Side-chain substitutions in a nanobody designed against phosphoribosyl-ATP pyrophosphatase

The target was phosphoribosyl-ATP pyrophosphatase from Euryarchaeota.

Target sequence: MILDELYDVLMDRKINPKEGSYTSKLLYHQKGVNKILEKLGEECVELILAVKDGKREEIVYETADLVYHLLVLLVKLDIKLEEIWKELERRRK

Starting nanobody, numbered sequentially along the chain: QVQLAESGGGLVQPGGSLRLSCSASGGYDSFYIMGWYRQAPGKQRELVASIRIGGSVKTNYADSVKGRFTISRDNVEKRVYLEMNNLKPEDTAVYYCNADTGIDGYWGQGTQVTVSS

Backbone model:
């Protein structure tokens, strides 16, 4: 799945950080996890605005951007993506 | 192939202005963010300004340049600009263009900006 593949790439940017990588910069920012939390808040607002504008392309873009930053947060906290789907699976019953 | 080329550097007196340009000759449509970093002799490379390439315009500036520098983008010409006003000797550095897809980052070769009387 594309999200599993993306998660693995983001984890690589943690394990093998690269200068010029936005992901590595977020993961090792001097503000720590707070930088990622700031970006999540900002991207939530951008998605809300895109929906209010009613532009499908913007909604898709900002949704993808939010998902990306959520995965960066999980990588930062060493939370495996499978832990998220296990919680969601628990709720099916 | 991603290639970034900077231009517009040079020697300027304190209080003067310069406009840097960065052109991308590939990969622009996949860029999430572009920006300018600078490195003075003996110092670490630091972010100067960045701009989101897709979606609505979002910018970020180092505190030391806020109000003096303006970053902008031209998504048709695939260029990013840095308008530098009220330049100070401490702005002297090699300025590097950076582009990042959110996954992979790319750098230009740098352009010298020297602010001296």
């Amino acid at each position: 799945m594309i999200l599993d593949e993306l998660y693995d790439v983001l984890m690589d940017r943690k394990i093998n950080p690269k200068e010029g990588s936005y992901t590595s910069k977020l993961l090792y920012h001097q503000k720590g996890v707070n930088k990622i939390l700031e970006k999540l808040g900002e991207e939530c607002v951008e998605l809300i605005l895109a929906v209010k504008d009613g532009k499908r392309e913007e909604i898709v873009y900002e949704t993808a951007d939010l998902v990306y930053h959520l995965l960066v947060l999980l990588v930062k906290l060493d939370i495996k993506l499978e832990e998220i789907w296990k919680e969601l699976e628990r709720r099916r019953k | 192939q991603v290639q970034l080329a900077e231009s517009g550097g040079g020697l300027v007196q304190p209080g003067g202005s310069l406009r840097l340009s960065c052109s991308a000759s590939g990969g622009y449509d996949s860029f999430y963010i572009m920006g300018w970093y600078r490195q003075a002799p003996g110092k670490q490379r630091e972010l100067v300004a960045s701009i989101r390439i897709g979606g609505s315009v979002k910018t970020n500036y180092a505190d030391s340049v806020k109000g003096r520098f303006t970053i902008s983008r031209d998504n048709v010409e695939k260029r990013v600009y840095l308008e530098m006003n009220n330049l100070k000797p401490e702005d002297t550095a090699v300025y590097y263009c950076n582009a990042d897809t959110g996954i992979d980052g790319y750098w230009g070769q740098g352009t010298q900006v020297t602010v001296s009387s």

Every structure and outcome here was computed, not measured, with each effect inferred by comparing predicted interfaces.

The first candidate carried N98H in CDR3, and its predicted affinity stayed about the same. The binder's N98 had only grazed the target's G20, in a loop. Histidine packed against G20 and hydrogen-bonded to its backbone, but these contacts brought no clear benefit, so the starting design remained the current lead.

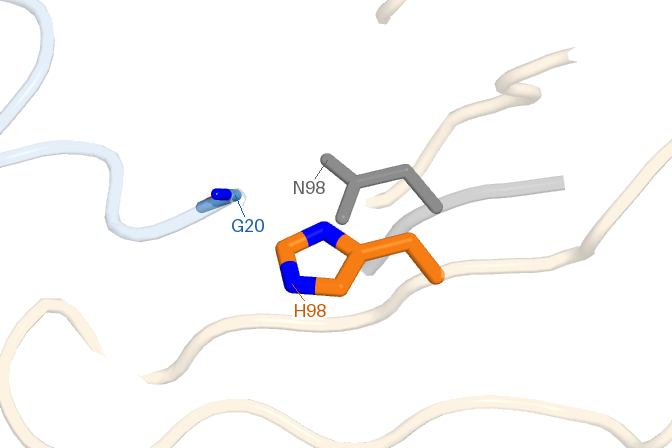
N98H beside the target's G20, with the old side chain gray, the new one orange and target residues blue, as in all the close-ups. Only one of the repeated predictions is pictured each time, with dashes for its possible hydrogen bonds; only those that persist from model to model count as bonds in the text.

With G105A, also in CDR3, modelled binding held steady. Glycine had made no consistent contact with the target, whereas alanine rested against the target's G20. A lone methyl group probably covered too little surface to matter, and the substitution was dropped.

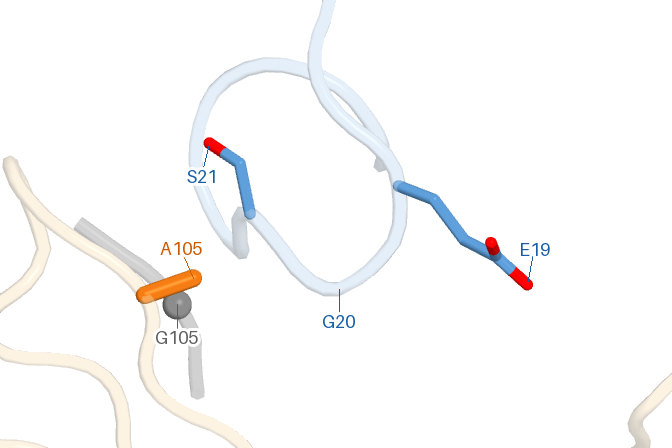
G105A with the target's E19, G20 and S21.

For Y32K in CDR1, the short version was likely no change in binding. The binder's Y32 had packed on the target's Y22, Y61 and D65 and hydrogen-bonded to D65. Lysine kept the Y61 contact and formed a salt bridge with D65, but left Y22. The pose also shifted: the binder's R52 and S56 picked up the target's E58, while its I33, Y37 and R52 lost the target's Y22, K25 and E43, respectively. Gains and losses seem to have cancelled, and the current lead stood.

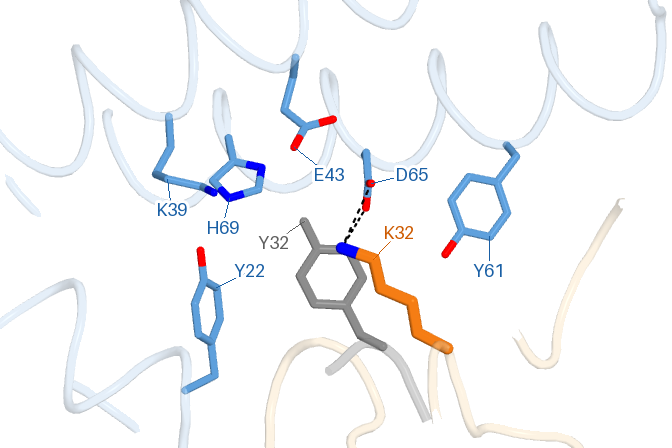
Y32K with target residues including Y22, Y61 and D65.

Once S56H in CDR2 and I103Y in CDR3 were made together, the predicted interaction was strengthened. Histidine preserved serine's hydrogen bond to the target's E46. Isoleucine had packed on the target's helical L6 and V9, while tyrosine packed on L6 and kept the bond from its own backbone to the target's R13.

Elsewhere, the binder's framework residue L47 settled against the target's K25. The binder lost the packing of K58 on the target's E46, the backbone bond from G102 to the target's T23, and the salt bridge from D104 to the target's R13. This comparison could not divide the credit between the substitutions, and both were carried into the new current lead.

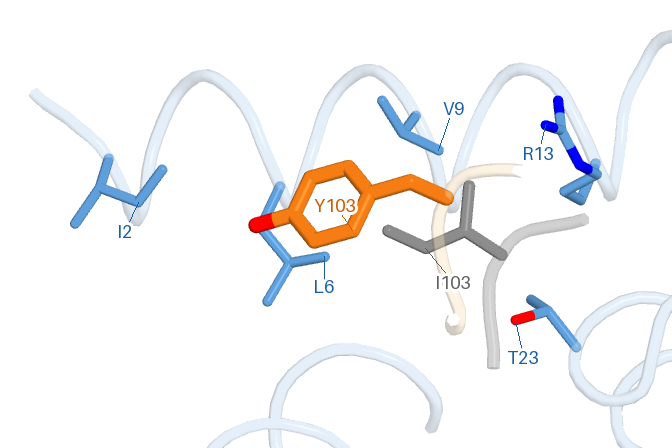
I103Y with target residues including L6, V9 and R13.

The Y32W variant showed poorer predicted binding. Like tyrosine, tryptophan packed on the target's Y22 and D65 and hydrogen-bonded to D65, and it also reached the target's Y68 and H69. However, the binder's R52 lost its salt bridge to the target's E46. The bulkier ring may have disturbed the neighboring charge pairs, and Y32 was retained.

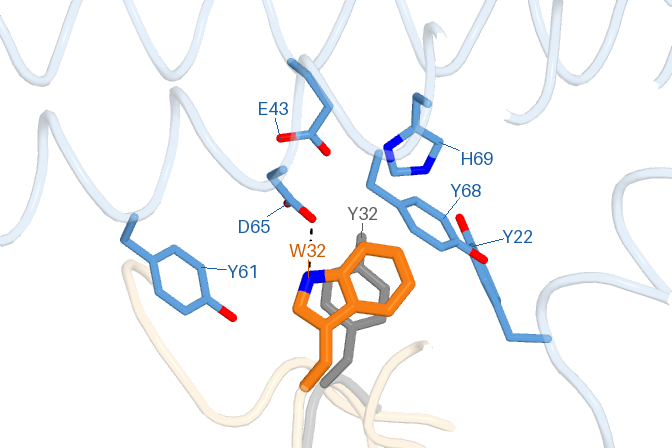
Y32W with target residues including Y22, D65, Y68 and H69.

Predicted affinity fell sharply for the candidate combining R52Y and H56D in CDR2. In the current lead, R52 formed salt bridges with the target's E43, E46, E62 and D65 and packed on its Y61, while H56 hydrogen-bonded to the target's E46. The variant could not be placed on the target with confidence, so its contacts were unknown. Removing a positive charge and adding a negative one plausibly made the loop a poor match for this acidic surface, although neither substitution could be blamed alone. Both were discarded.

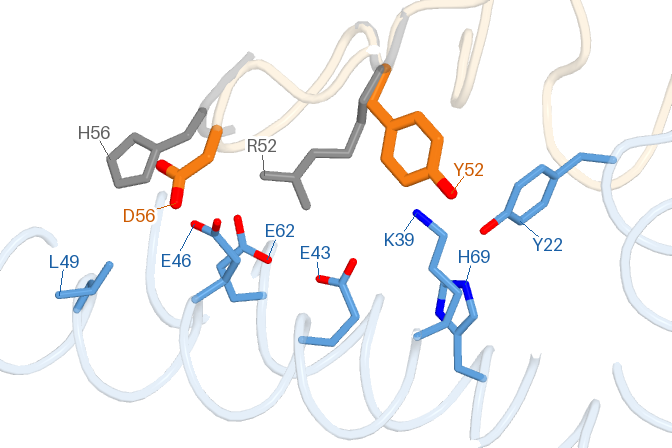
R52Y and H56D laid onto the earlier design's pose, with target residues including E43, E46 and E62.

With Y32F, modelled binding weakened. Phenylalanine still packed on the target's Y22 and D65, but without a hydroxyl it could not hydrogen-bond to D65. The binder's L47 also lost the target's K25. Together with the lysine and tryptophan results, this suggested that position 32 needed a polar partner for D65 without excess bulk. Tyrosine stayed.

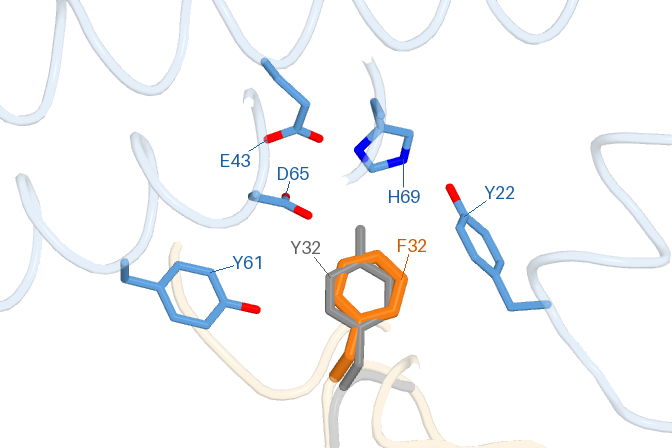
Y32F with target residues including Y22 and D65.

The verdict on Y103R was likely worse binding. Arginine kept tyrosine's packing on the target's L6 and the backbone bond to the target's R13, and added contact with the target's V9. The binder's K58 regained its packing on the target's E46, while its L47 lost the target's K25. A flexible, positive side chain may have suited this greasy patch, with R13 nearby, less well than a ring did. The current lead was unchanged.

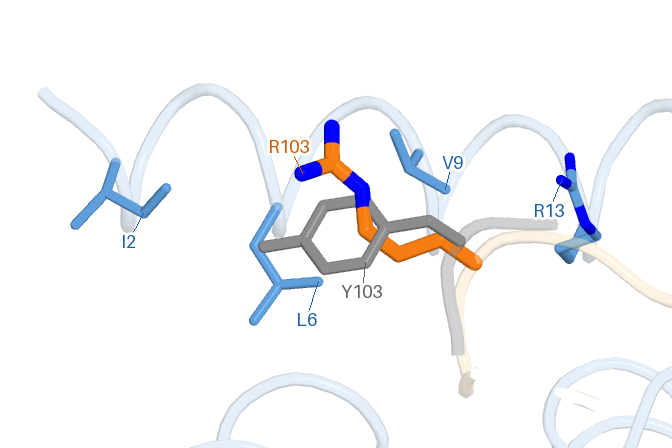
Y103R with the target's I2, L6, V9 and R13.

Once G105V was made, the predicted interaction was greatly strengthened. Where glycine had offered no lasting contact, valine packed on the target's K18, G20 and S21, and the binder's N98 gained a hydrogen bond to the backbone of G20. Alanine had reached only G20, so the larger, branched side chain probably fitted this target loop more fully and may have steadied CDR3. This candidate became the current lead.

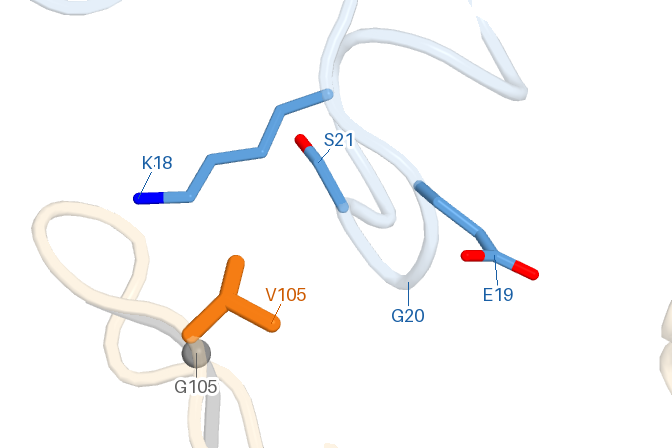
G105V with the target's K18, E19, G20 and S21.

The variant pairing G54T with H56G in CDR2 showed much poorer predicted binding. The backbone of G54 had hydrogen-bonded to the target's Y61, but threonine only brushed the target's Y61 and D65. Glycine at 56 gave up histidine's bond to the target's E46 and scarcely reached its E62. The binder also lost the bond from Y32 to the target's D65, and the packing of L47 and R52 on the target's K25 and Y61, respectively. Either substitution could have unsettled the loop, and neither was kept.

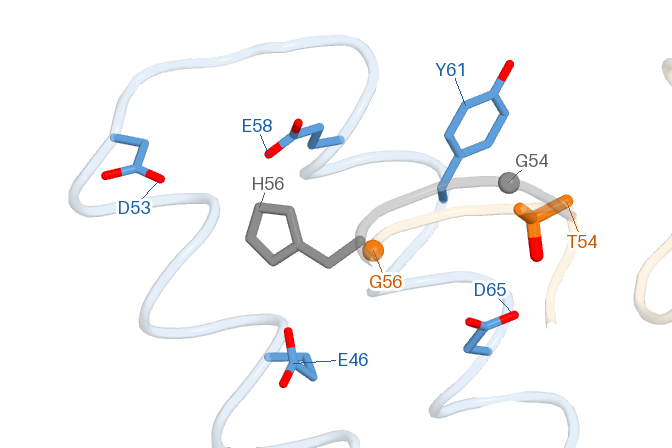
G54T and H56G with target residues including E46, Y61 and D65.

Predicted affinity for the D100E variant, altered in CDR3, dropped steeply. The binder's D100 had hydrogen-bonded to the backbone of the target's Y22. Glutamate kept that bond and added packing on the target's S21 and Y22, so the contacts did not explain the loss. Its extra methylene may have strained a closely spaced arrangement. Aspartate was retained.

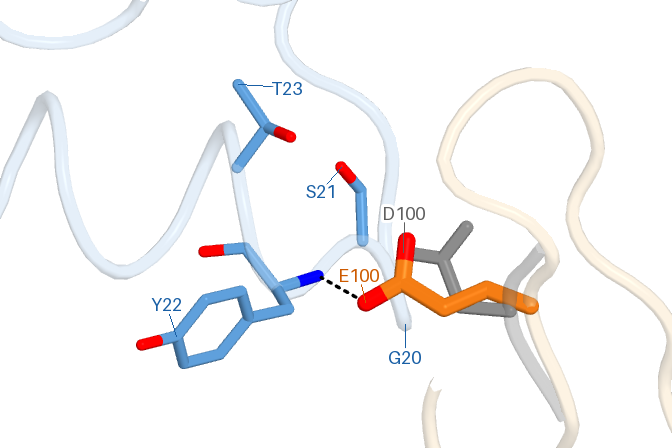
D100E with the target's G20, S21, Y22 and T23.

With I33F in CDR1, computed binding declined. Both isoleucine and phenylalanine packed on the target's Y22, and the binder's Y32 gained contact with the target's Y68. These contacts offered no clear cause, though the ring may have fitted less comfortably than the compact isoleucine. The current lead kept I33.

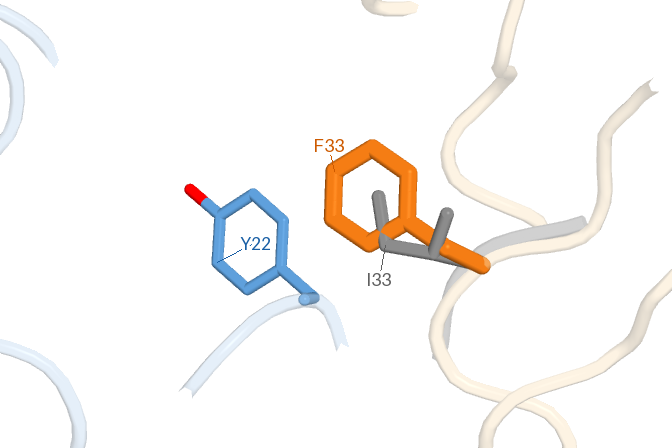
I33F beside the target's Y22.

In short, G54D likely made binding far worse. Aspartate packed on the target's Y61 but lost the backbone hydrogen bond that glycine had made to it. The binder's R52 lost the target's Y61 and E62, and its K58 lost a salt bridge to the target's E42. Charge repulsion may have contributed, but the candidate with neutral threonine here had also lost the backbone bond, suggesting that the loop needed glycine's small size or backbone freedom. G54 stayed.

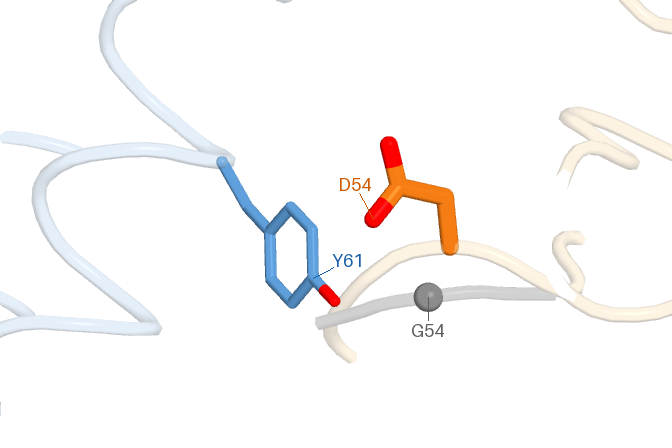
G54D beside the target's Y61.

Once Y103I restored the starting residue at that position, the modelled interaction was undermined. The backbone bond to the target's R13 persisted, but packing moved from the target's L6 to its V9. Because H56 was still present, this comparison showed that tyrosine had a predicted benefit of its own, perhaps from laying a broad ring on L6. It had now outperformed both arginine and isoleucine, and was kept.

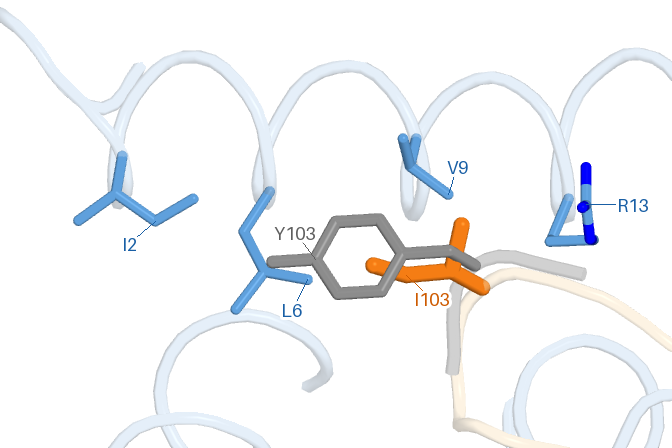
Y103I with the target's I2, L6, V9 and R13.

The G55L variant, changed in CDR2, showed weaker predicted binding. Glycine had lain in only faint contact with the target's Y61 and E62, whereas leucine packed on the target's E58 and E62. The binder's H56 and K58 gained contacts with the target's E46, but its R52 lost the target's Y61 and E62, and its L47 lost the target's K25. A greasy side chain among carboxylates may have pulled the loop away from a better arrangement. The substitution was set aside.

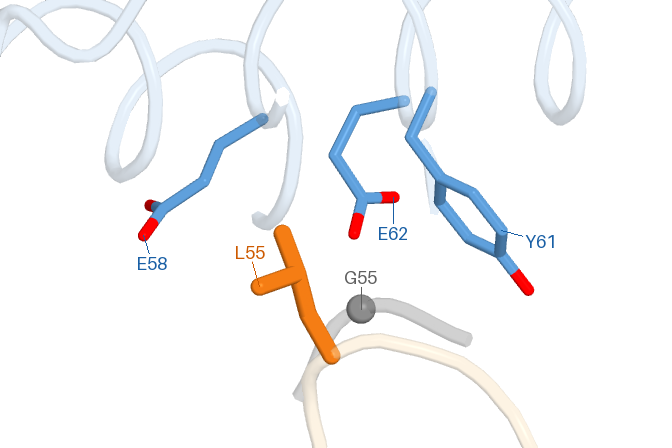
G55L with the target's E58, Y61 and E62.

Predicted affinity went up with G102L in CDR3. Glycine had just skimmed the target's L6, V9 and L10, while leucine packed against the target's Y68. Here the added hydrophobic side chain met an aromatic partner, and probably buried surface that glycine had left uncovered. This candidate became the current lead.

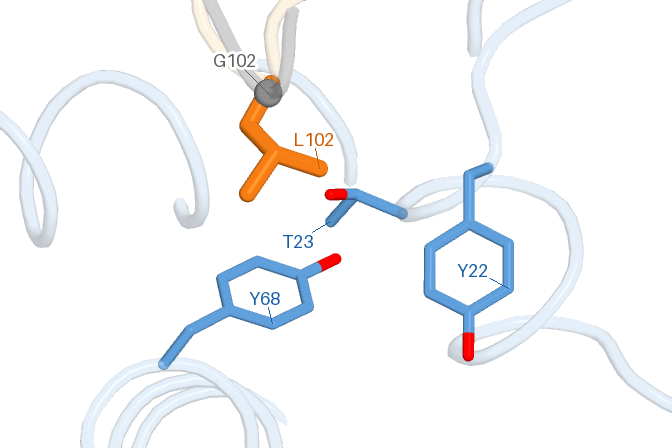
G102L with the target's Y22, T23 and Y68.

With D100S, modelled binding weakened greatly. Serine hydrogen-bonded to the backbone of the target's G20 in place of aspartate's partner, Y22. The binder's N98 lost its own bond to G20, and its V105 lost the target's K18. The binder's Y103 moved from the target's L6 to V9, while its L102 took up L6. Since the longer glutamate had also fared badly, aspartate's particular reach and carboxylate probably helped hold CDR3 in register. D100 was retained.

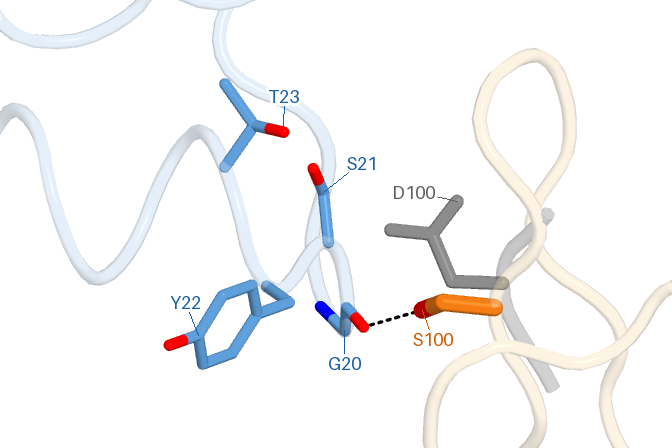
D100S with the target's G20, S21, Y22 and T23.

The best design overall carried S56H, G102L, I103Y and G105V. It was predicted to bind far better than the starting nanobody, with a confidently modelled interface.

Final sequence: QVQLAESGGGLVQPGGSLRLSCSASGGYDSFYIMGWYRQAPGKQRELVASIRIGGHVKTNYADSVKGRFTISRDNVEKRVYLEMNNLKPEDTAVYYCNADTLYDVYWGQGTQVTVSS

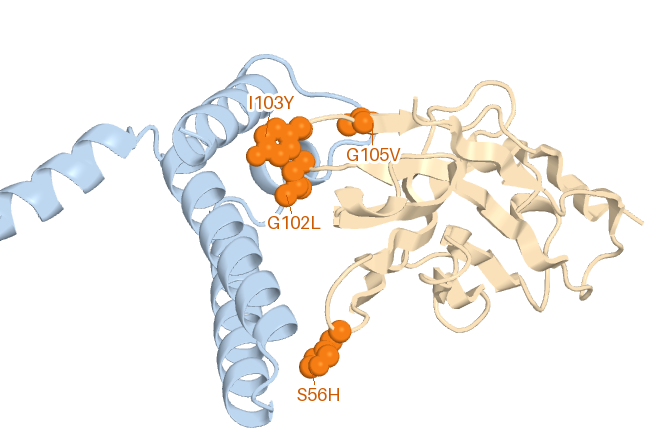
The final complex, with the target pale blue, the binder pale orange and the side chains that differ from the start shown as orange spheres.

Against the target's acidic helical surface, the predictions favored positive and hydrogen-bonding side chains. The binder's R52 paired with the target's E43, E62 and D65, its K58 with E42 and E43, and its H56 with E46, although histidine's own benefit was never isolated. Beside them, the predictions favored tyrosine at binder position 32 to cover the target's Y22 and bond to D65, with lysine tolerated in the starting design, and isoleucine at 33.

In CDR3, they favored aspartate at 100 for the backbone of the target's Y22, leucine at 102 for its Y68, tyrosine at 103 for its L6, and valine at 105 for its K18, G20 and S21. The binder's Y37, R45, N98 and W107 also engaged that target loop at E19 and G20, while its L47 rested on the target's K25.

The predictions argued against trading positive for negative charge in CDR2, replacing the binder's glycines at 54 and 55, lengthening or shortening D100, and placing tryptophan or phenylalanine at 32 or phenylalanine at 33. Extra contacts alone were a poor guide: the predictions favored added bulk at CDR3 positions 102 and 105, where it met uncovered target surface and left the existing polar bonds intact.